# Editing an antibody Fv against a Kangiella CASTOR ACT domain-containing protein

The binder covers a largely acidic patch of loops, helices and strands on the target, a CASTOR ACT domain-containing protein from Kangiella. Leucines and a methionine lie among the patch's aspartates and glutamates. All structures and outcomes here are computational predictions, and none comes from an assay.

Target sequence: MDKKPHLKLLDAQFDVHRLLSMTDLEDLQGSWFLSSTDEELSLVCEAINRDLLKDTVQKSELGWRAIKVAGPLDFNLTGIIAGISQVLAEAEIPIFVVSTFDTDYVLVKERKLAEALVVLKKAGYVFV

Starting Fv: VH: QVQLQESGPGLVKPSETLSLTCTVSGFLVKFYSNHWVRQAPGKGLEWLGVIYVHDRTHYNTPFTSRLTISVDTSKNQFSLKLSSVTAADTAVYYCARKLSMGSLHWGQGTLVTVSS VL: EIVLTQSPDFQSVTPKEKVTITCRASQSVGSRLHWYQQKPDQSPKLLIKHASILQSGIPSRFSGSGSGTDFTLTINSLEAEDAATYYCQQSDKLPITFGQGTKLEIK

The predicted pose of the binder on its target:
Amino acid sequence: MDKKPHLKLLDAQFDVHRLLSMTDLEDLQGSWFLSSTDEELSLVCEAINRDLLKDTVQKSELGWRAIKVAGPLDFNLTGIIAGISQVLAEAEIPIFVVSTFDTDYVLVKERKLAEALVVLKKAGYVFV
Amino acid sequence: QVQLQESGPGLVKPSETLSLTCTVSGFLVKFYSNHWVRQAPGKGLEWLGVIYVHDRTHYNTPFTSRLTISVDTSKNQFSLKLSSVTAADTAVYYCARKLSMGSLHWGQGTLVTVSS
Amino acid sequence: EIVLTQSPDFQSVTPKEKVTITCRASQSVGSRLHWYQQKPDQSPKLLIKHASILQSGIPSRFSGSGSGTDFTLTINSLEAEDAATYYCQQSDKLPITFGQGTKLEIK
Repeated sequence: MDKKPHLKLLDAQFDVHRLLSMTDLEDLQGSWFLSSTDEELSLVCEAINRDLLKDTVQKSELGWRAIKVAGPLDFNLTGIIAGISQVLAEAEIPIFVVSTFDTDYVLVKERKLAEALVVLKKAGYVFV
Repeated sequence: QVQLQESGPGLVKPSETLSLTCTVSGFLVKFYSNHWVRQAPGKGLEWLGVIYVHDRTHYNTPFTSRLTISVDTSKNQFSLKLSSVTAADTAVYYCARKLSMGSLHWGQGTLVTVSS
Repeated sequence: EIVLTQSPDFQSVTPKEKVTITCRASQSVGSRLHWYQQKPDQSPKLLIKHASILQSGIPSRFSGSGSGTDFTLTINSLEAEDAATYYCQQSDKLPITFGQGTKLEIK
């Protein structure tokens, strides 16, 4: 019995940045996600931070909207992102995914948002 | 609290390599942009270069052939080497970290004299 | 490279007078212009960041204004301790550049 999780469209616009250096985290406004690996420093954050980040960014992909999977996800659940991703892939909508301890966020470009909402609703996802 | 402290020889002979180390506490050098700036006696400030995360560098144009900036993450230090020095390289050398919006947080500075 | 030109290079000033130092950029830097005070044998001290943001611990007699190419540092009632050299710095583009400095002395 596969239940589709409820989805929530976040109000803010988000940007995806490849950083040359970290900024002072206390100066970031709104929600953000930071990833550090041996090869990159990546920041996903609300668009309100663009001026703050101008001289720390190597390159960016601007103008995303975030679709949050509602509620905390059990680590034992399978196929949550795969289901959402398959619907969006069939519609040829590129995505960027961020996973946290509690849940997943699926980012789509602003210009593709209306299309993404249509295809996800047709596939049986409920937006709260 | 954030602190940066320069160290190295105060006297360097012409044609040799000037070598300085910045020891940092209060932040990890591997995650921030780390800069060198110098000031000749009685003169203004001159930006030398920066090292970013993953060892990416950018050097001010006059120094591109002589300057190397590097990071030692295990010691939380970054370093400057300036080869083929002349008397014109005599200056106080500052290490710095760039802050939000692009201002600098400065070290104490160390005088390096280039003289025979 | 962005050239910053300060004016004046030097000024001898009576205490309690208003002092204005200008910085003109050779091309727009938006608001990414910062002001420093430097006393002899000390590192530069940040006064104003981002054109107009007064730093914590800096007396309110200091203020900054401007955007684009024309920027001003103002000291609204000069005190003896303000004798120093003042620098502007832009961070809009590499290389980071500084103005040539403005030295203030007290009469």

Numbering runs sequentially along each chain. Each variant is built on the current lead, initially the starting Fv.

## Variant 1

The edits are heavy-chain Phe31Tyr and Ser100Lys, and light-chain Asp92Glu. The original phenylalanine rests on target Met22, the serine hydrogen-bonds to target Thr23, Asp24 and Asp27, and the aspartate salt-bridges to target Lys54.

Considered together, these edits tend to worsen predicted binding. No reliable pose emerges, so contacts cannot explain the decline.

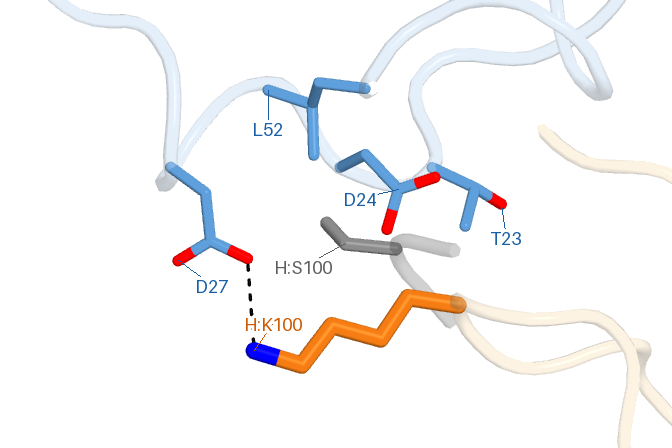
Heavy-chain Ser100Lys near target Thr23, Asp24 and Asp27, with the old side chain gray, the new one orange and target residues blue. Each close-up shows one of several predicted models, with close polar atoms joined by dashes; some don't hold up in repeat predictions, and the text doesn't count them.

## Variant 2

Heavy-chain Phe31Leu and Arg56Ser accompany light-chain Arg32Lys. Beforehand, Phe31 touches target Met22, and Arg56 sits near the like charge of target Arg18. Arg32 pairs with target Asp51 and Asp55 while lying against Lys54.

With these edits introduced, predicted affinity falls sharply. The complex is too uncertain to assign contacts, and no single edit can be blamed.

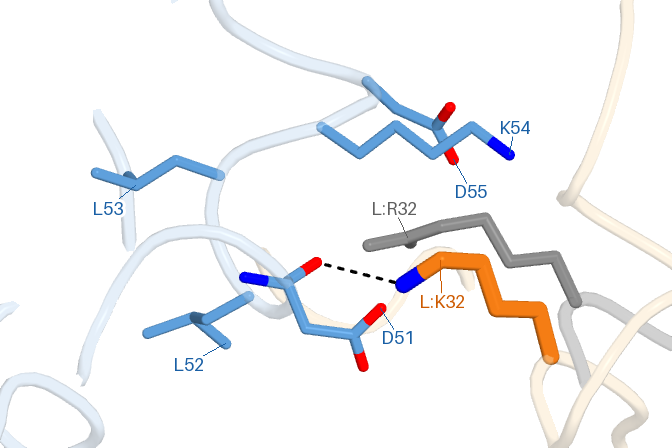
Light-chain Arg32Lys beside target Asp51, Lys54 and Asp55.

## Variant 3

Heavy-chain Phe31Leu removes the ring on target Met22. Light-chain Arg32Glu reverses the charge facing target Asp51 and Asp55, and light-chain Asp92Glu lengthens the partner of target Lys54.

This variant's computed affinity is far lower than the current lead's, and its placement is unresolved. Repulsion between light-chain Glu32 and the target aspartates may contribute.

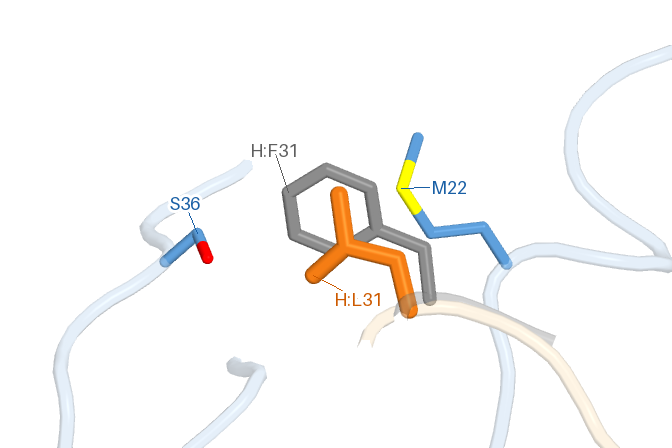
Heavy-chain Phe31Leu beside target Met22 and Ser36.

## Variant 4

Heavy-chain Ser100Tyr alone replaces the CDR-H3 serine that hydrogen-bonds to target Thr23, Asp24 and Asp27.

Modelled target engagement is greatly reduced relative to the current lead. There is no dependable pose, but a bulky ring probably cannot fit where serine's short hydroxyl meets these clustered partners.

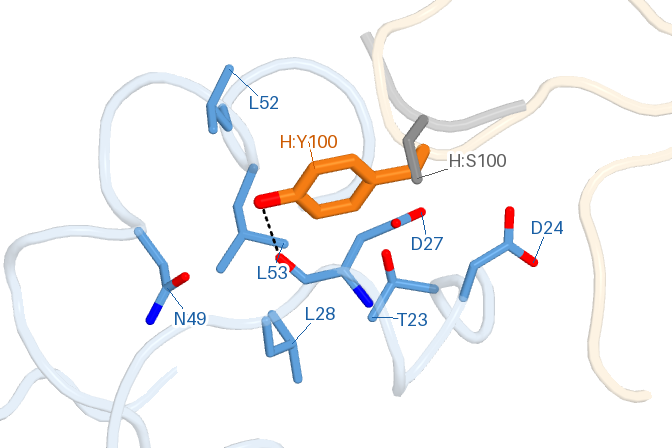
Heavy-chain Ser100Tyr among target Thr23, Asp24, Asp27 and Leu52.

## Variant 5

Heavy-chain His54Tyr and Ser100Lys join light-chain His50Ile. His54 hydrogen-bonds to the backbone of target Thr37 and Asp38 and lies along Asp38 to Glu40. Ser100 engages the polar cluster around target Asp24, and His50 hydrogen-bonds to target Asp51.

This combination tends to worsen predicted binding severely, leaving no trustworthy pose. Losing the serine is a plausible cause, given variant 4, though it is not isolated here.

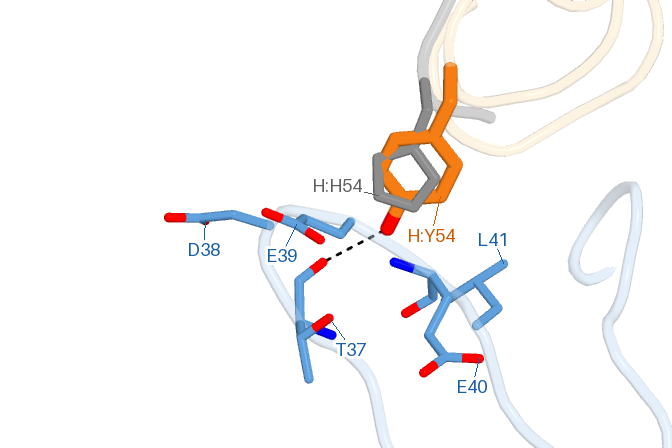
Heavy-chain His54Tyr along target Thr37 to Leu41.

## Variant 6

The heavy chain takes Ser33Ala, His54Phe and Met101Tyr. Ser33 only grazes target Ser21, His54 lies along the target's Thr37 to Glu40 loop, and Met101 rests on target Leu52.

With these edits introduced, predicted affinity rises, and this variant becomes the current lead. Ala33 still only grazes its neighbour. Phe54 loses the hydrogen bonds but keeps the packing, while Tyr101 covers target Asp51 as well as Leu52. Elsewhere, heavy-chain Lys98 gains a hydrogen bond to target Thr56, and light-chain Lys49 a salt bridge to target Asp27. Broader aromatic packing may help, but the edits' contributions cannot be separated.

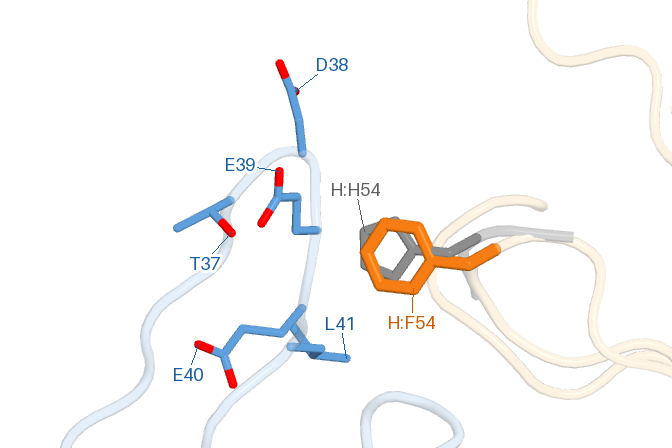
Heavy-chain His54Phe beside target Asp38, Glu39 and Glu40.

## Variant 7

Heavy-chain Val53Phe and Tyr101Lys come with light-chain Arg32Glu. Val53 holds target Leu20 through packing and a backbone hydrogen bond, Tyr101 covers target Asp51 and Leu52, and Arg32 pairs with target Asp51 and Asp55.

Against the current lead, computed affinity is much lower, and no clear pose forms. Crowding, lost aromatic packing and charge repulsion are all possible causes.

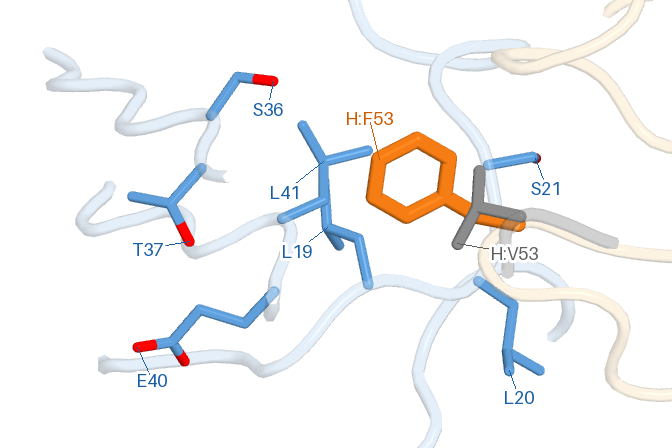
Heavy-chain Val53Phe near target Leu19, Leu20 and Leu41.

## Variant 8

Heavy-chain Arg97Lys, Tyr101Thr and Gly102Ser all lie in CDR-H3. Arg97 salt-bridges to target Asp24, Tyr101 lies over target Asp51 and Leu52, and Gly102 just brushes target Asp55.

Modelled target engagement is reduced relative to the current lead. Lys97 keeps the bridge and Ser102 hydrogen-bonds to target Asp55, but Thr101 makes no lasting contact, and light-chain Lys49 loses its bridge to target Asp27. These losses may outweigh the added hydrogen bond.

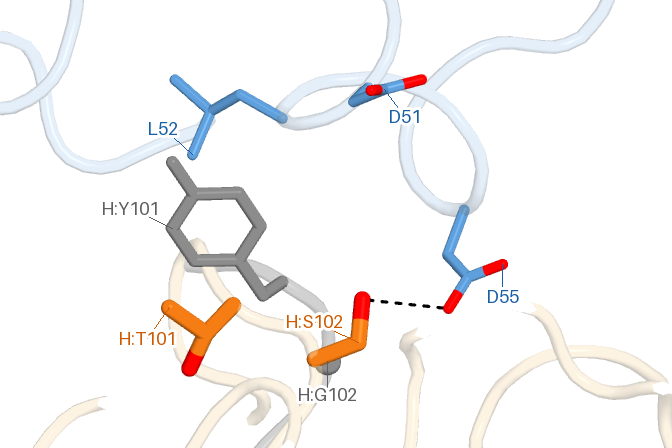
Heavy-chain Tyr101Thr and Gly102Ser beside target Asp51, Leu52 and Asp55.

## Variant 9

Consider heavy-chain Val53Ile, which adds a carbon to the CDR-H2 side chain resting on target Leu20.

It tends to worsen predicted binding. Ile53 keeps valine's contacts and also reaches target Leu41. However, heavy-chain Arg97 loses its salt bridge and Ser100 a hydrogen bond to target Asp24, which now pairs with heavy-chain Lys98. The extra bulk may shift how the Fv sits, disturbing CDR-H3.

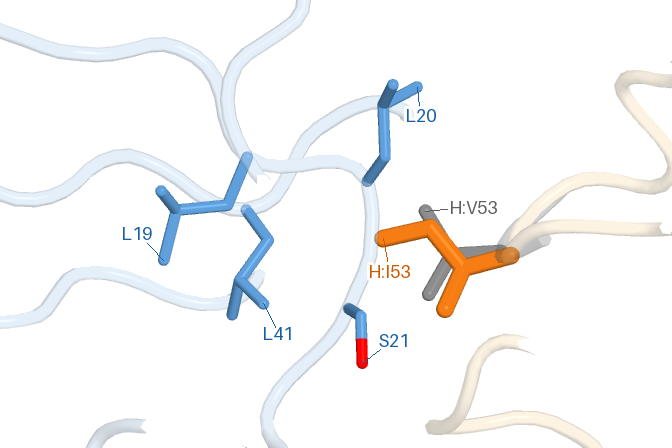
Heavy-chain Val53Ile near target Leu20 and Leu41.

## Variant 10

The heavy chain takes Arg97Lys, Ser100Lys and Tyr101Met. Arg97 pairs with target Asp24, Ser100 hydrogen-bonds to target Asp24 and Asp27, and Tyr101 covers target Asp51 and Leu52.

With these edits introduced, predicted affinity drops steeply. Lys100 forms salt bridges to target Glu26 and Asp27, but Lys97 has no stable partner and Met101 touches only target Leu52. Light-chain Arg32 and Lys49 lose their bridges to target Asp51 and Asp27, respectively. Adding a complementary charge apparently does not repay the disrupted network.

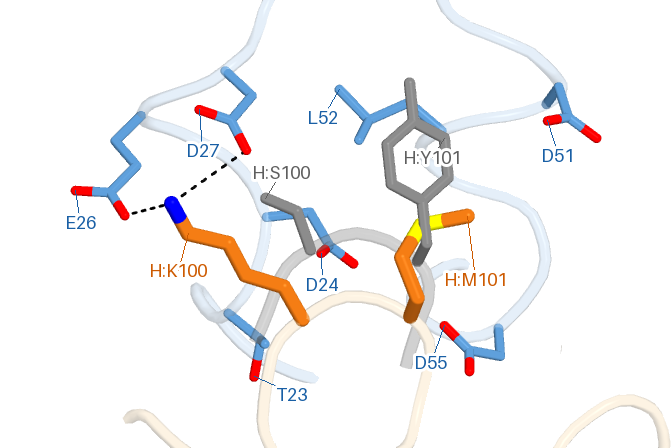
Heavy-chain Ser100Lys and Tyr101Met near target Glu26, Asp27 and Leu52.

## Variant 11

Heavy-chain Leu99Gly removes a CDR-H3 side chain at a position that scarcely reaches target Asp24.

Computed affinity is higher, making this variant the current lead. Gly99 itself remains marginal, but heavy-chain Ser100 now packs against target Asp24. Heavy-chain Phe31 shifts its packing from target Met22 to Ser36 and Leu41, and heavy-chain Lys98 loses its hydrogen bond to target Thr56. The benefit is probably indirect, with glycine's small size and flexibility letting the loop settle.

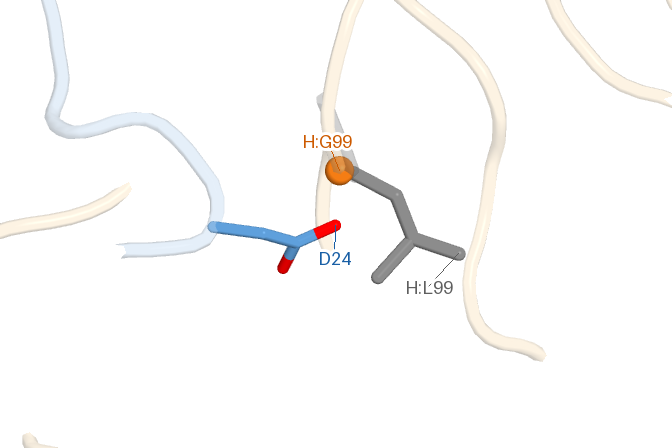
Heavy-chain Leu99Gly beside target Asp24.

## Variant 12

Heavy-chain Ala33Trp and Lys98His accompany light-chain Arg32Glu. Ala33 skims target Ser21, Lys98 salt-bridges to target Asp55, and Arg32 pairs with target Asp51 while touching Lys54.

Modelled target engagement is greatly reduced relative to the current lead, with no credible pose. Tryptophan may crowd the interface, while the other edits withdraw positive charge from an acidic surface.

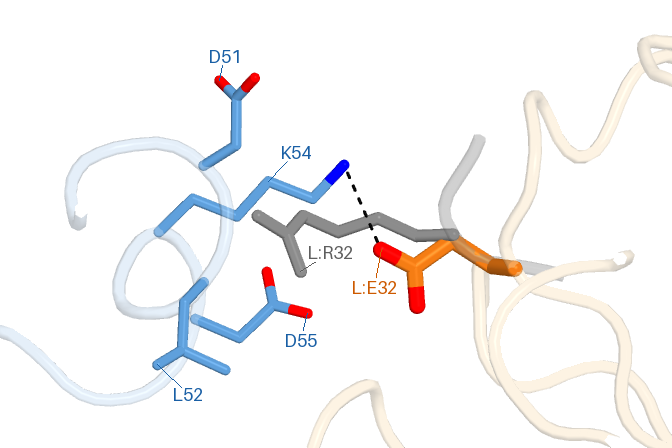
Light-chain Arg32Glu facing target Asp51, Lys54 and Asp55.

## Variant 13

Consider light-chain Arg32Phe alone. The CDR-L1 arginine bonds to both the backbone and carboxylate of target Asp51 and leans on target Lys54.

The edit tends to leave predicted binding about the same, and it is not carried forward. Phe32 lies against both target residues. Light-chain His50 loses its hydrogen bond to target Asp51, while heavy-chain Lys98 gains contact with target Ser21. Packing seems able to substitute for the salt bridge.

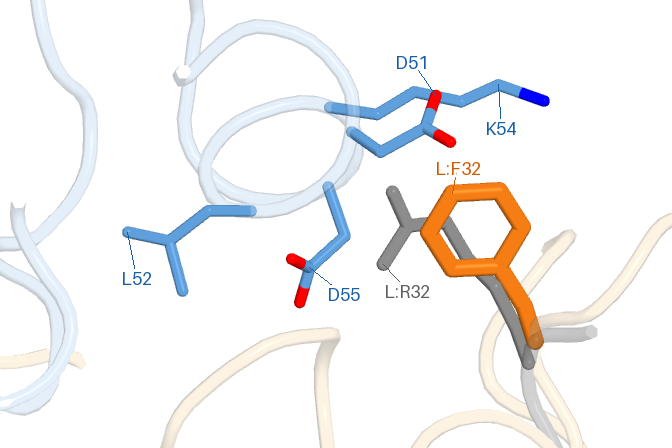
Light-chain Arg32Phe beside target Asp51 and Lys54.

## Variant 14

Heavy-chain Arg56Leu joins light-chain Arg32Phe and Ile53Lys. In the current lead, Arg56 rests on target Leu20, Arg32 engages target Asp51 and Lys54, and Ile53 has no consistent target contact.

With these edits introduced, predicted affinity rises, and this variant becomes the current lead. Phe32 again packs against target Asp51 and Lys54, Leu56 hardly reaches target Leu20, and Lys53 finds no steady partner. Heavy-chain Tyr52 and Lys98 gain contacts with target Thr56 and Ser21, respectively, and heavy-chain Tyr101 gains a backbone hydrogen bond to target Leu52. Because Arg32Phe alone is neutral, one or both companion edits probably contribute, perhaps indirectly.

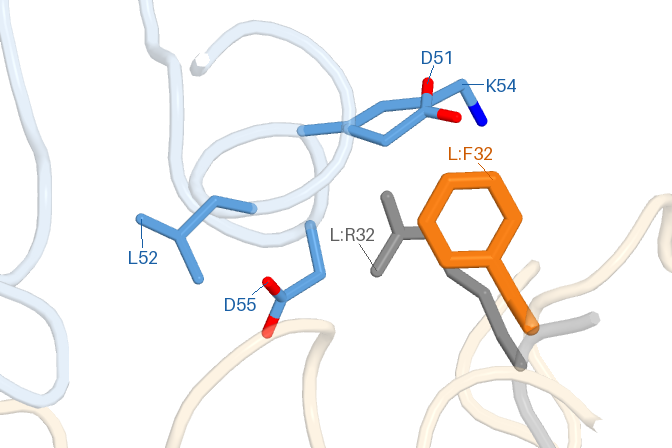
Light-chain Arg32Phe near target Asp51, Leu52, Lys54 and Asp55.

## The final design

Variant 14 is the overall best, with predicted binding far better than the starting Fv's. It carries heavy-chain Ser33Ala, His54Phe, Arg56Leu, Leu99Gly and Met101Tyr, plus light-chain Arg32Phe and Ile53Lys.

Final Fv: VH: QVQLQESGPGLVKPSETLSLTCTVSGFLVKFYANHWVRQAPGKGLEWLGVIYVFDLTHYNTPFTSRLTISVDTSKNQFSLKLSSVTAADTAVYYCARKGSYGSLHWGQGTLVTVSS VL: EIVLTQSPDFQSVTPKEKVTITCRASQSVGSFLHWYQQKPDQSPKLLIKHASKLQSGIPSRFSGSGSGTDFTLTINSLEAEDAATYYCQQSDKLPITFGQGTKLEIK

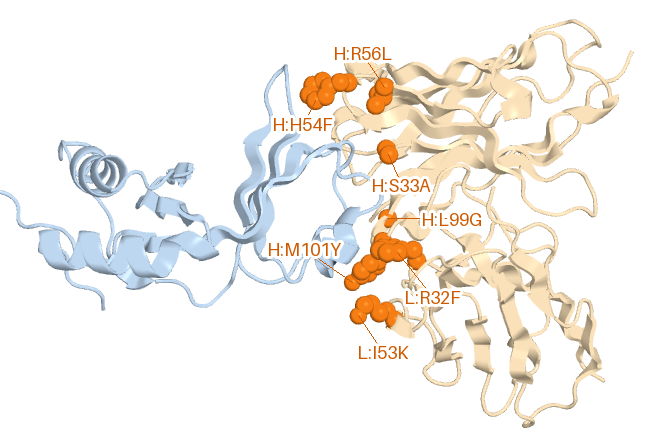
The final complex, with the target pale blue, the binder pale orange and side chains that differ from the start as orange spheres.

## What this target wants from a binder

The predictions favor a polar core in heavy-chain CDR-H3: a small hydroxyl at position 100 for target Thr23, Asp24 and Asp27, positive charges at 97 and 98 for target Asp24 and Asp55, and glycine at 99. Light-chain Lys49 and Asp92 add salt bridges to target Asp27 and Lys54.

Around that core, the favored designs use aromatic packing at heavy-chain positions 31, 54 and 101, although none of these is tested alone. Heavy-chain position 53 suits a compact valine against target Leu20, and light-chain position 32 accepts arginine or phenylalanine.

The predictions argue against enlarging heavy-chain Val53 or Ser100. On the weaker evidence of combined edits, they also disfavor glutamate at light-chain position 32 and removing the ring at heavy-chain position 31 or 101.